Client: The target is ribosome-binding factor A from Sorangium cellulosum. The site runs along its C-terminal helix and onto a neighbouring helix and sheet.

The target sequence is: MSGVVKRATRVAERLREDLSNLLRDLRDPRIAGVLVSRVEITDDLQSAKVHVRHEFGAEDAAARRALLKGLEAASGRLRRDVARTMGLRVVPTLRFFYDEGPDAERRIEELLREIKDGSSGERS

The starting minibinder, 91 residues long, is: SRLMAMKETLEMLAVFLKQAKREKDYELIQLINDAVDMIEELNEDEVKELLDVVKKAKRNPENALEVLKEGLPDYLDKMFPKMAARKAANQ

The two are predicted to dock like this:
Amino acid sequence: MSGVVKRATRVAERLREDLSNLLRDLRDPRIAGVLVSRVEITDDLQSAKVHVRHEFGAEDAAARRALLKGLEAASGRLRRDVARTMGLRVVPTLRFFYDEGPDAERRIEELLREIKDGSSGERS
Amino acid sequence: SRLMAMKETLEMLAVFLKQAKREKDYELIQLINDAVDMIEELNEDEVKELLDVVKKAKRNPENALEVLKEGLPDYLDKMFPKMAARKAANQ
Repeated sequence: MSGVVKRATRVAERLREDLSNLLRDLRDPRIAGVLVSRVEITDDLQSAKVHVRHEFGAEDAAARRALLKGLEAASGRLRRDVARTMGLRVVPTLRFFYDEGPDAERRIEELLREIKDGSSGERS
Repeated sequence: SRLMAMKETLEMLAVFLKQAKREKDYELIQLINDAVDMIEELNEDEVKELLDVVKKAKRNPENALEVLKEGLPDYLDKMFPKMAARKAANQ
């Protein structure tokens, strides 16, 4: 059994919890309402992919970009704070991704419907 | 045509999205979402290029998700700056 794989899973879950708490304390309005959906850590424990979304509904691309920019600006502080709460000497580099959730399937179906309707009434 | 390429691309992405969700491949889900978000803003050549990336994955069904995860980032990295430049030129 690889202890590294089990340890990475435990570190990822603890990181998700600690980041969730730390993000609630930040005052940056760009980060307001953020939820941490999940964290993925590389096997060497040097980087972490942090998936985030807004708590309230679907946001537009501008709001998603603002959230990611705010998190990027806070990343150094977040790494330092995580190092303290988790007791780690070296904290993984944090990379932030927006968690789109389930709405892409609906968007694809809407686009396909629009194309079919336009094709049926096709005009140059 | 642009619309035919869009239709074919979207149909394949829908299949891969369901598969990615079943496998809990959140990185690929995000990549597919990014492609879908921009597809209406792509010109005909750009849509056909995306279609080629997705077709390459479809032609290798046993490794389709991995092929797509290799091809989509390269495509998106090329397109995001172009989209930003287009929006800046329109302001």

How do they fit together?

Consultant: Every structure and binding effect here is inferred by computation, not observed. The binder's first helix lays L10 and its neighbours against the target's hydrophobic I108, L111, L112 and I115. Its second helix forms salt bridges with the target's R64 and R107. Each mutant is built on, and compared with, the best design so far, called the template.

Client: What is your verdict on K7L, Q30I and V36Y: a help, a hindrance or neither?

Consultant: A large predicted hindrance, with no reliable binding arrangement. Binder V36 sits against the target's R107 and I108, where tyrosine may be too bulky, though any of the three replacements could be responsible.

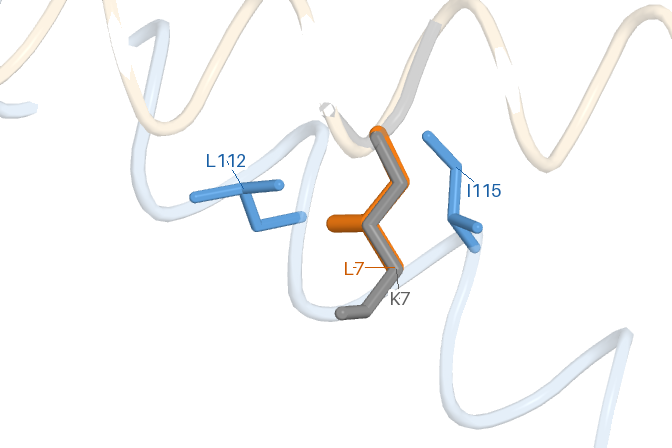
K7L is shown near target L112 and I115, with the old side chain gray, the new one orange and target residues blue. Here and below, any dashes link polar atoms that lie close in one sampled model; a bond that most other predictions lack is treated as absent in the text.

Client: How does A14S, Q30H and E40Y compare with the template in affinity?

Consultant: It is predicted to fall short, and its placement is uncertain. Binder E40 pairs with the target's R107, a salt bridge tyrosine cannot make, while serine puts a polar group where A14 meets the target's I108.

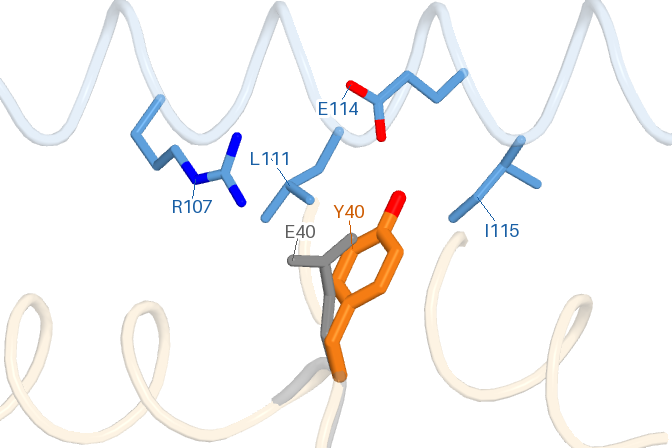
E40Y appears beside target R107, L111 and E114.

Client: Do M6N, E27Y and V36E compromise recognition of the target?

Consultant: Yes, severely, in a prediction that finds no convincing fit. Binder M6 and V36 cover the target's I115 and I108 respectively, and polar side chains probably suit that greasy surface poorly.

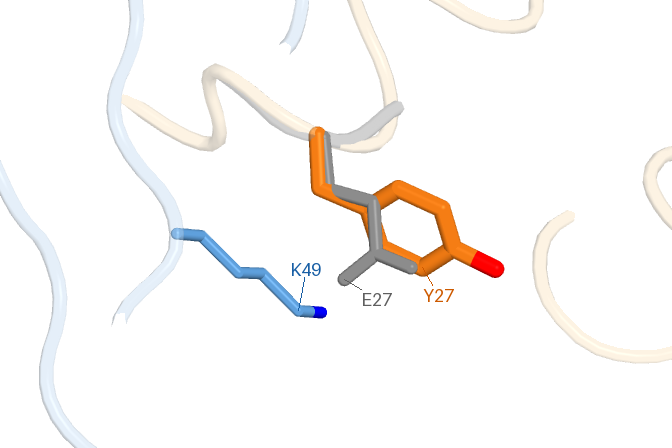
E27Y is drawn with target K49.

Client: Do L13M, Q30N and L31H make the binder less effective?

Consultant: No, it is predicted to bind more effectively, and this becomes the template. On the second helix, Q30 only grazes the target's Y98 and E100; the shorter N30 rests on Y98 and hydrogen-bonds to its backbone and to E100. Binder M13 and H31 make little or no contact, so N30 is the likeliest contributor, though it is not isolated.

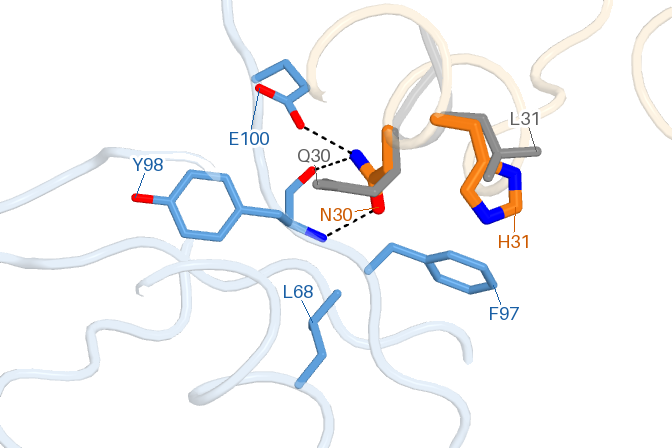
Q30N and L31H are shown with target L68, F97, Y98 and E100.

Client: Do A14F, Y26S and F80E help or hinder?

Consultant: They greatly hinder predicted binding. Binder Y26 lies across the target's E40, K49, H51 and F97, hydrogen-bonding to that glutamate; serine keeps only F97. On the fourth helix, E80 trades packing for a salt bridge with the target's R65. Broader contacts from binder F14 evidently do not compensate.

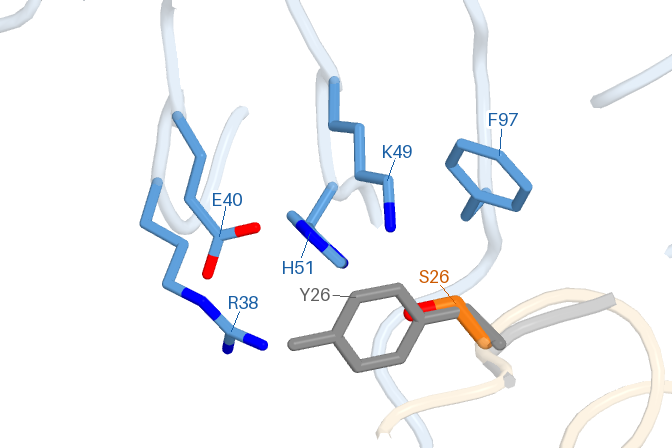
Y26S is shown against target E40, K49, H51 and F97.

Client: How does K7E with D37E compare with the template?

Consultant: Its predicted affinity falls short. Binder position 7 moves from the target's I115 to L112. Binder E37 keeps the bridge to the target's R64 and reaches the A61 backbone, but loses the bridge to R107. Either replacement could carry the cost.

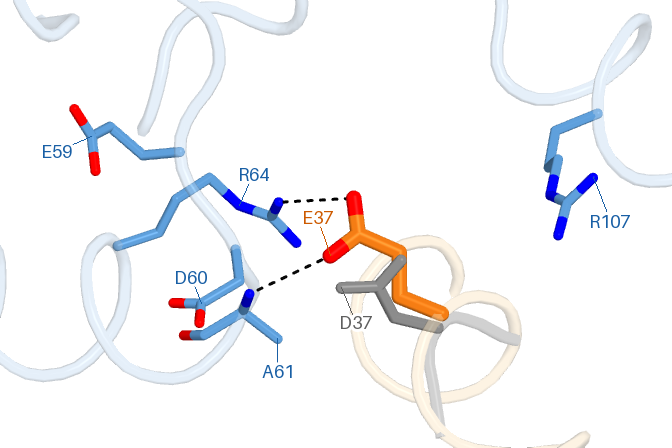
D37E appears with target A61, R64 and R107.

Client: Is recognition compromised by N33Q, D37W and D77E?

Consultant: Yes, modelled recognition suffers badly, leaving no dependable arrangement. Tryptophan cannot reproduce D37's salt bridges with the target's R64 and R107. The other replacements lengthen side chains that already reach the target's E100 and R65, which may spoil their fit.

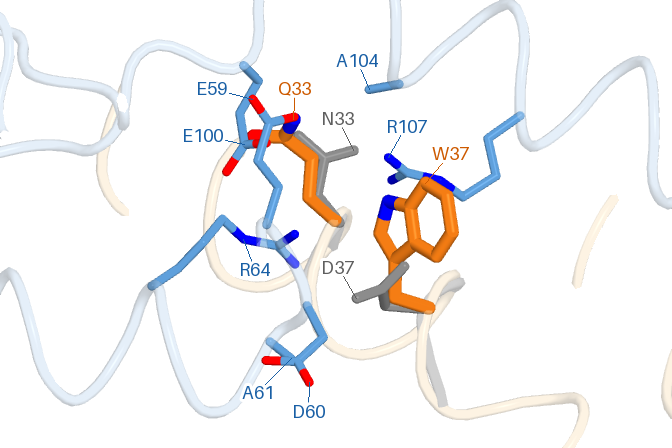
N33Q and D37W are drawn near target R64, E100, A104 and R107.

Client: Do M13Y, Y26M and D34Q render the binder less effective?

Consultant: Yes, far less by prediction, and the complex is poorly defined. Methionine lacks the ring and hydroxyl that binder Y26 offers the target's sheet, and glutamine lacks the charge that pairs binder D34 with the target's R64.

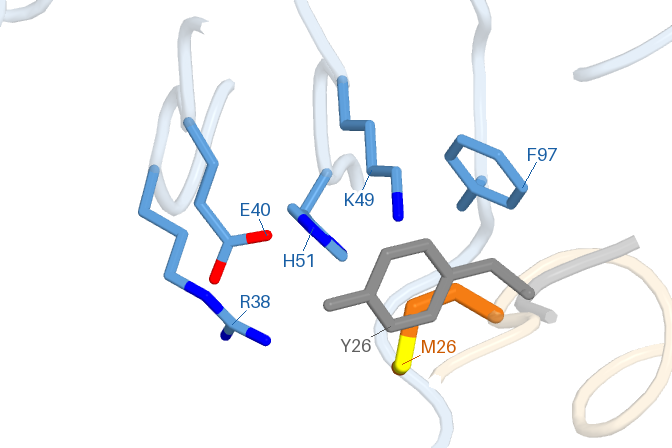
Y26M is shown beside target E40, K49, H51 and F97.

Client: What is the verdict on L3E with D34S?

Consultant: A major hindrance to computed binding, with no trustworthy placement. Binder L3 touches the target's E122, so glutamate there may be repelled. Position 34 also gives up its bridge to the target's R64 again.

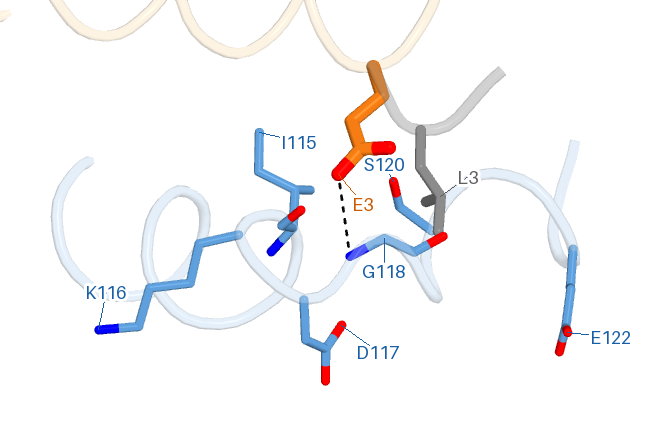
L3E appears near target I115, G118 and E122.

Client: How does L10K, E27Q and I29L measure up?

Consultant: It falls far below the template in predicted affinity and finds no clear fit. Binder L10 nestles against the target's L111 and L112, where burying a lysine's charge would probably be costly. The other two replacements may contribute.

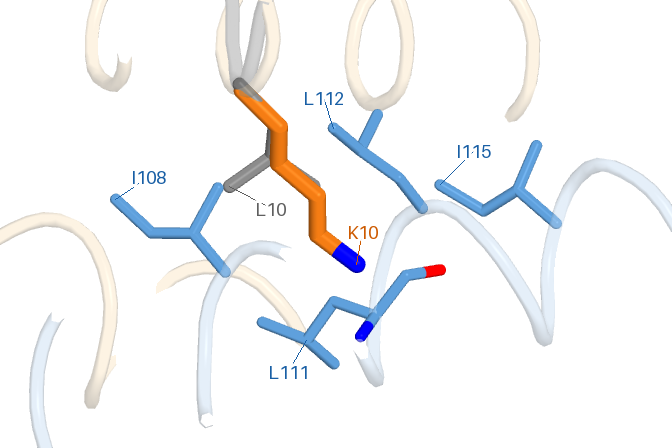
L10K is drawn among target I108, L111, L112 and I115.

Client: Do L3F, Y26H and I39W compromise recognition?

Consultant: Yes, heavily, and the prediction cannot place the binder reliably. Histidine is aromatic but shorter than Y26, and may miss the target's E40. Tryptophan adds considerable bulk where binder I39 merely brushes the target's L111.

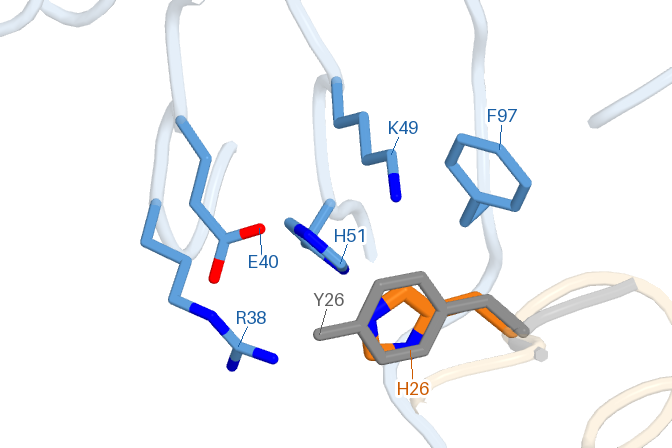
Y26H is shown with target E40, K49, H51 and F97.

Client: Is the binder less effective with K7F, E27I and N30L?

Consultant: Yes, it is expected to bind far less well, and its position is unresolved. Leucine is about asparagine's size, but its side chain cannot hydrogen-bond to the target's Y98 backbone or E100. That is one plausible cause among three hydrophobic replacements.

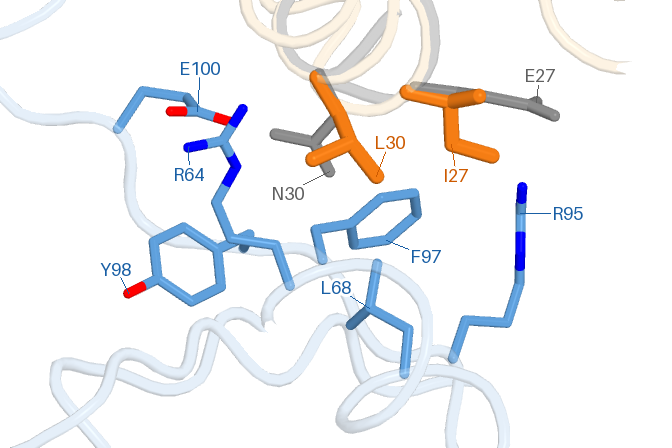
N30L and E27I appear beside target R95, F97, Y98 and E100.

Client: Are L3R and F80I a help, a hindrance or neither?

Consultant: A predicted help, and both enter the template. Where L3 touches the target's E122, R3 lies against I115 and hydrogen-bonds to its backbone. Binder I80 keeps phenylalanine's contacts with the target's A61, A62 and R65. Arginine's long reach and polar tip may explain the gain, but the two replacements are not separated.

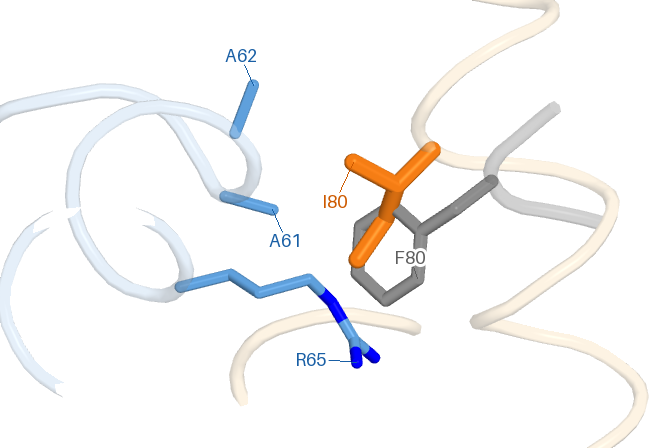
F80I is shown against target A61, A62 and R65.

Client: How does K21R, Y26N and E27N compare with that template?

Consultant: Its modelled affinity falls far short, with no settled arrangement. Arginine retains the charge that pairs binder K21 with the target's E105, so suspicion falls more on removing Y26's ring from the target's sheet.

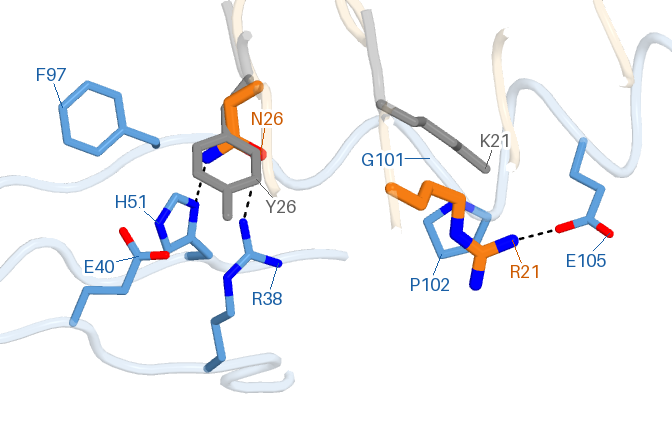
Y26N and K21R are drawn with target E40, H51, F97 and E105.

Client: Do A5Y, D37E and P73S compromise recognition?

Consultant: No, predicted recognition improves, and all three carry forward. Binder E37 keeps the bridge to the target's R64, while positions 5 and 73 make no lasting contact before or after. Elsewhere, binder K21 gains a bridge to the target's D103, but binder N33 and D34 each lose an interaction. The contacts do not clearly explain the gain. D37E also appears in a losing mutant, so its company seems to matter.

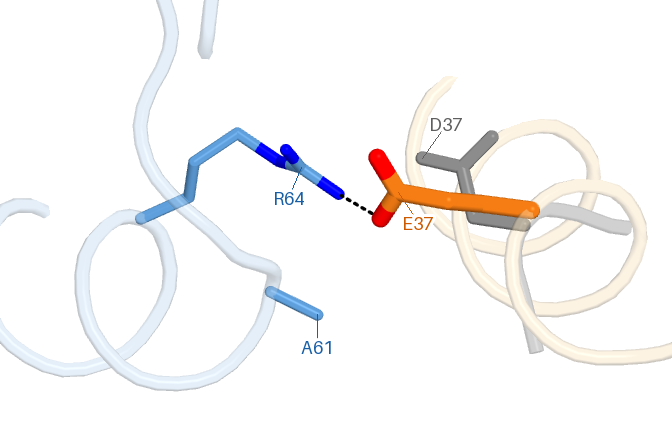
D37E is shown beside target A61 and R64.

Client: Do K7Y, N30Y and I80M make binding less effective?

Consultant: Yes, much less in the prediction, and the binder shifts. Its Y30 loses the hydrogen bonds to the target's Y98 and E100, its M80 leaves the target's A61 and A62, and its Y26 parts from the target's E40. Wider packing by binder Y7 does not rescue it.

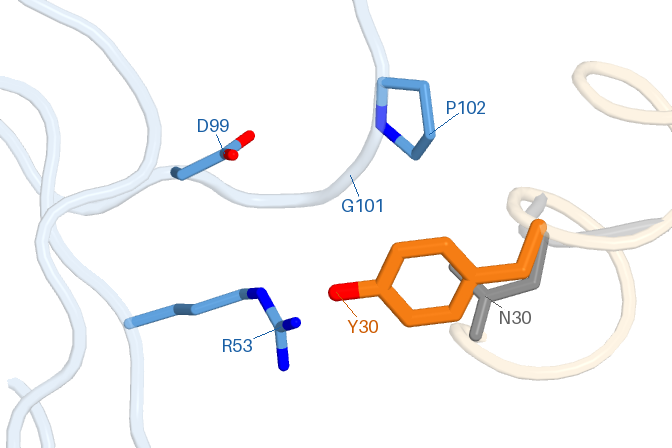
N30Y appears near target R53, D99, G101 and P102.

Client: What is your verdict on K18H, N30H and E37Y?

Consultant: A large hindrance to expected binding. Binder H30 turns to the target's H51, abandoning Y98 and E100. Salt bridges to the target's E105 and R64 give way to a hydrogen bond from binder H18 and packing elsewhere by Y37. Binder Y26 also loses its hydrogen bond. New contacts seem a poor exchange for matched polar ones.

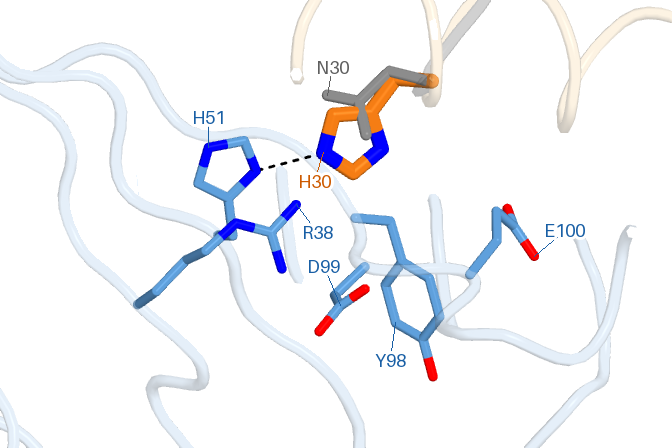
N30H is drawn with target H51, Y98 and E100.

Client: How does K7A, L28V and M38I compare in affinity?

Consultant: It is predicted to outperform the template and takes its place. Binder A7 still touches the target's I115, so a small side chain appears sufficient. Binder V28 stays out of contact, and I38 just grazes the target's A61. Unchanged binder D34 gains packing on the target's A61 and R65 and a bridge to R65, suggesting an indirect benefit that no single replacement can claim.

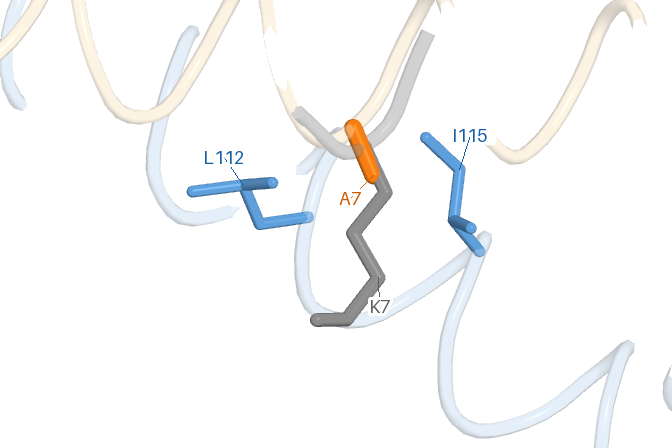
K7A is shown beside target L112 and I115.

Client: Do R3L, N30Q and Y75F compromise recognition?

Consultant: Yes, computed recognition drops sharply. Binder R3 in this template pairs with the target's E122, whereas leucine only rests on I115. Binder Q30 still touches the target's Y98 but loses asparagine's hydrogen bonds, suggesting that one extra methylene misplaces the amide. Position 75 makes no lasting contact either way.

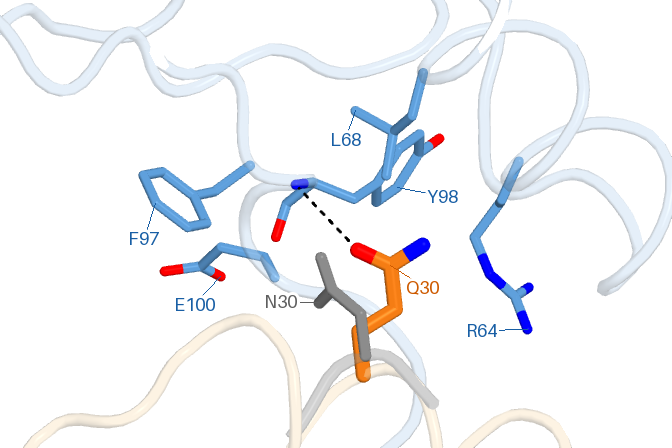
N30Q appears with target F97, Y98 and E100.

Client: Which design comes out best overall?

Consultant: The template carrying L3R, A5Y, K7A, L13M, L28V, Q30N, L31H, D37E, M38I, P73S and F80I. It is predicted to bind far better than the start, with a confidently modelled interface.

Its sequence is: SRRMYMAETLEMMAVFLKQAKREKDYEVINHINDAVEIIEELNEDEVKELLDVVKKAKRNPENALEVLKEGLSDYLDKMIPKMAARKAANQ

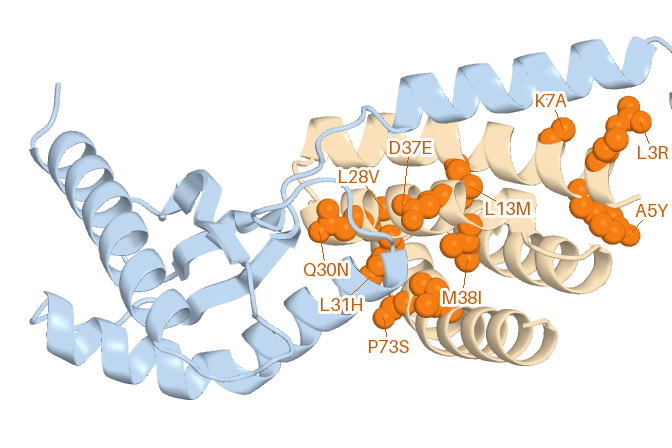
The final complex shows the target in pale blue and the binder in pale orange, with side chains that differ from the start as orange spheres.

Client: What does this target want from a binder?

Consultant: The predictions favor hydrophobic side chains of modest size at binder positions 6, 7, 10, 14 and 36, covering the target's helix from I108 to I115. By the sheet, they favor tyrosine at binder position 26, for its ring and hydroxyl, and asparagine at 30, for hydrogen bonds to the target's Y98 and E100. Every mutant that replaces either fares much worse, though always alongside other replacements.

Around that core, they favor complementary charges: acids at binder positions 34, 37, 40 and 77 facing the target's R64, R65, K69 and R107, lysine at 21 facing its D103 and E105, and arginine at 3 near its E122. Binder I80 supplies packing against the target's A61 and A62. The predictions argue against putting polar groups into the hydrophobic strip, neutralizing the bridging acids, or adding bulky rings at the interface merely to gain contact.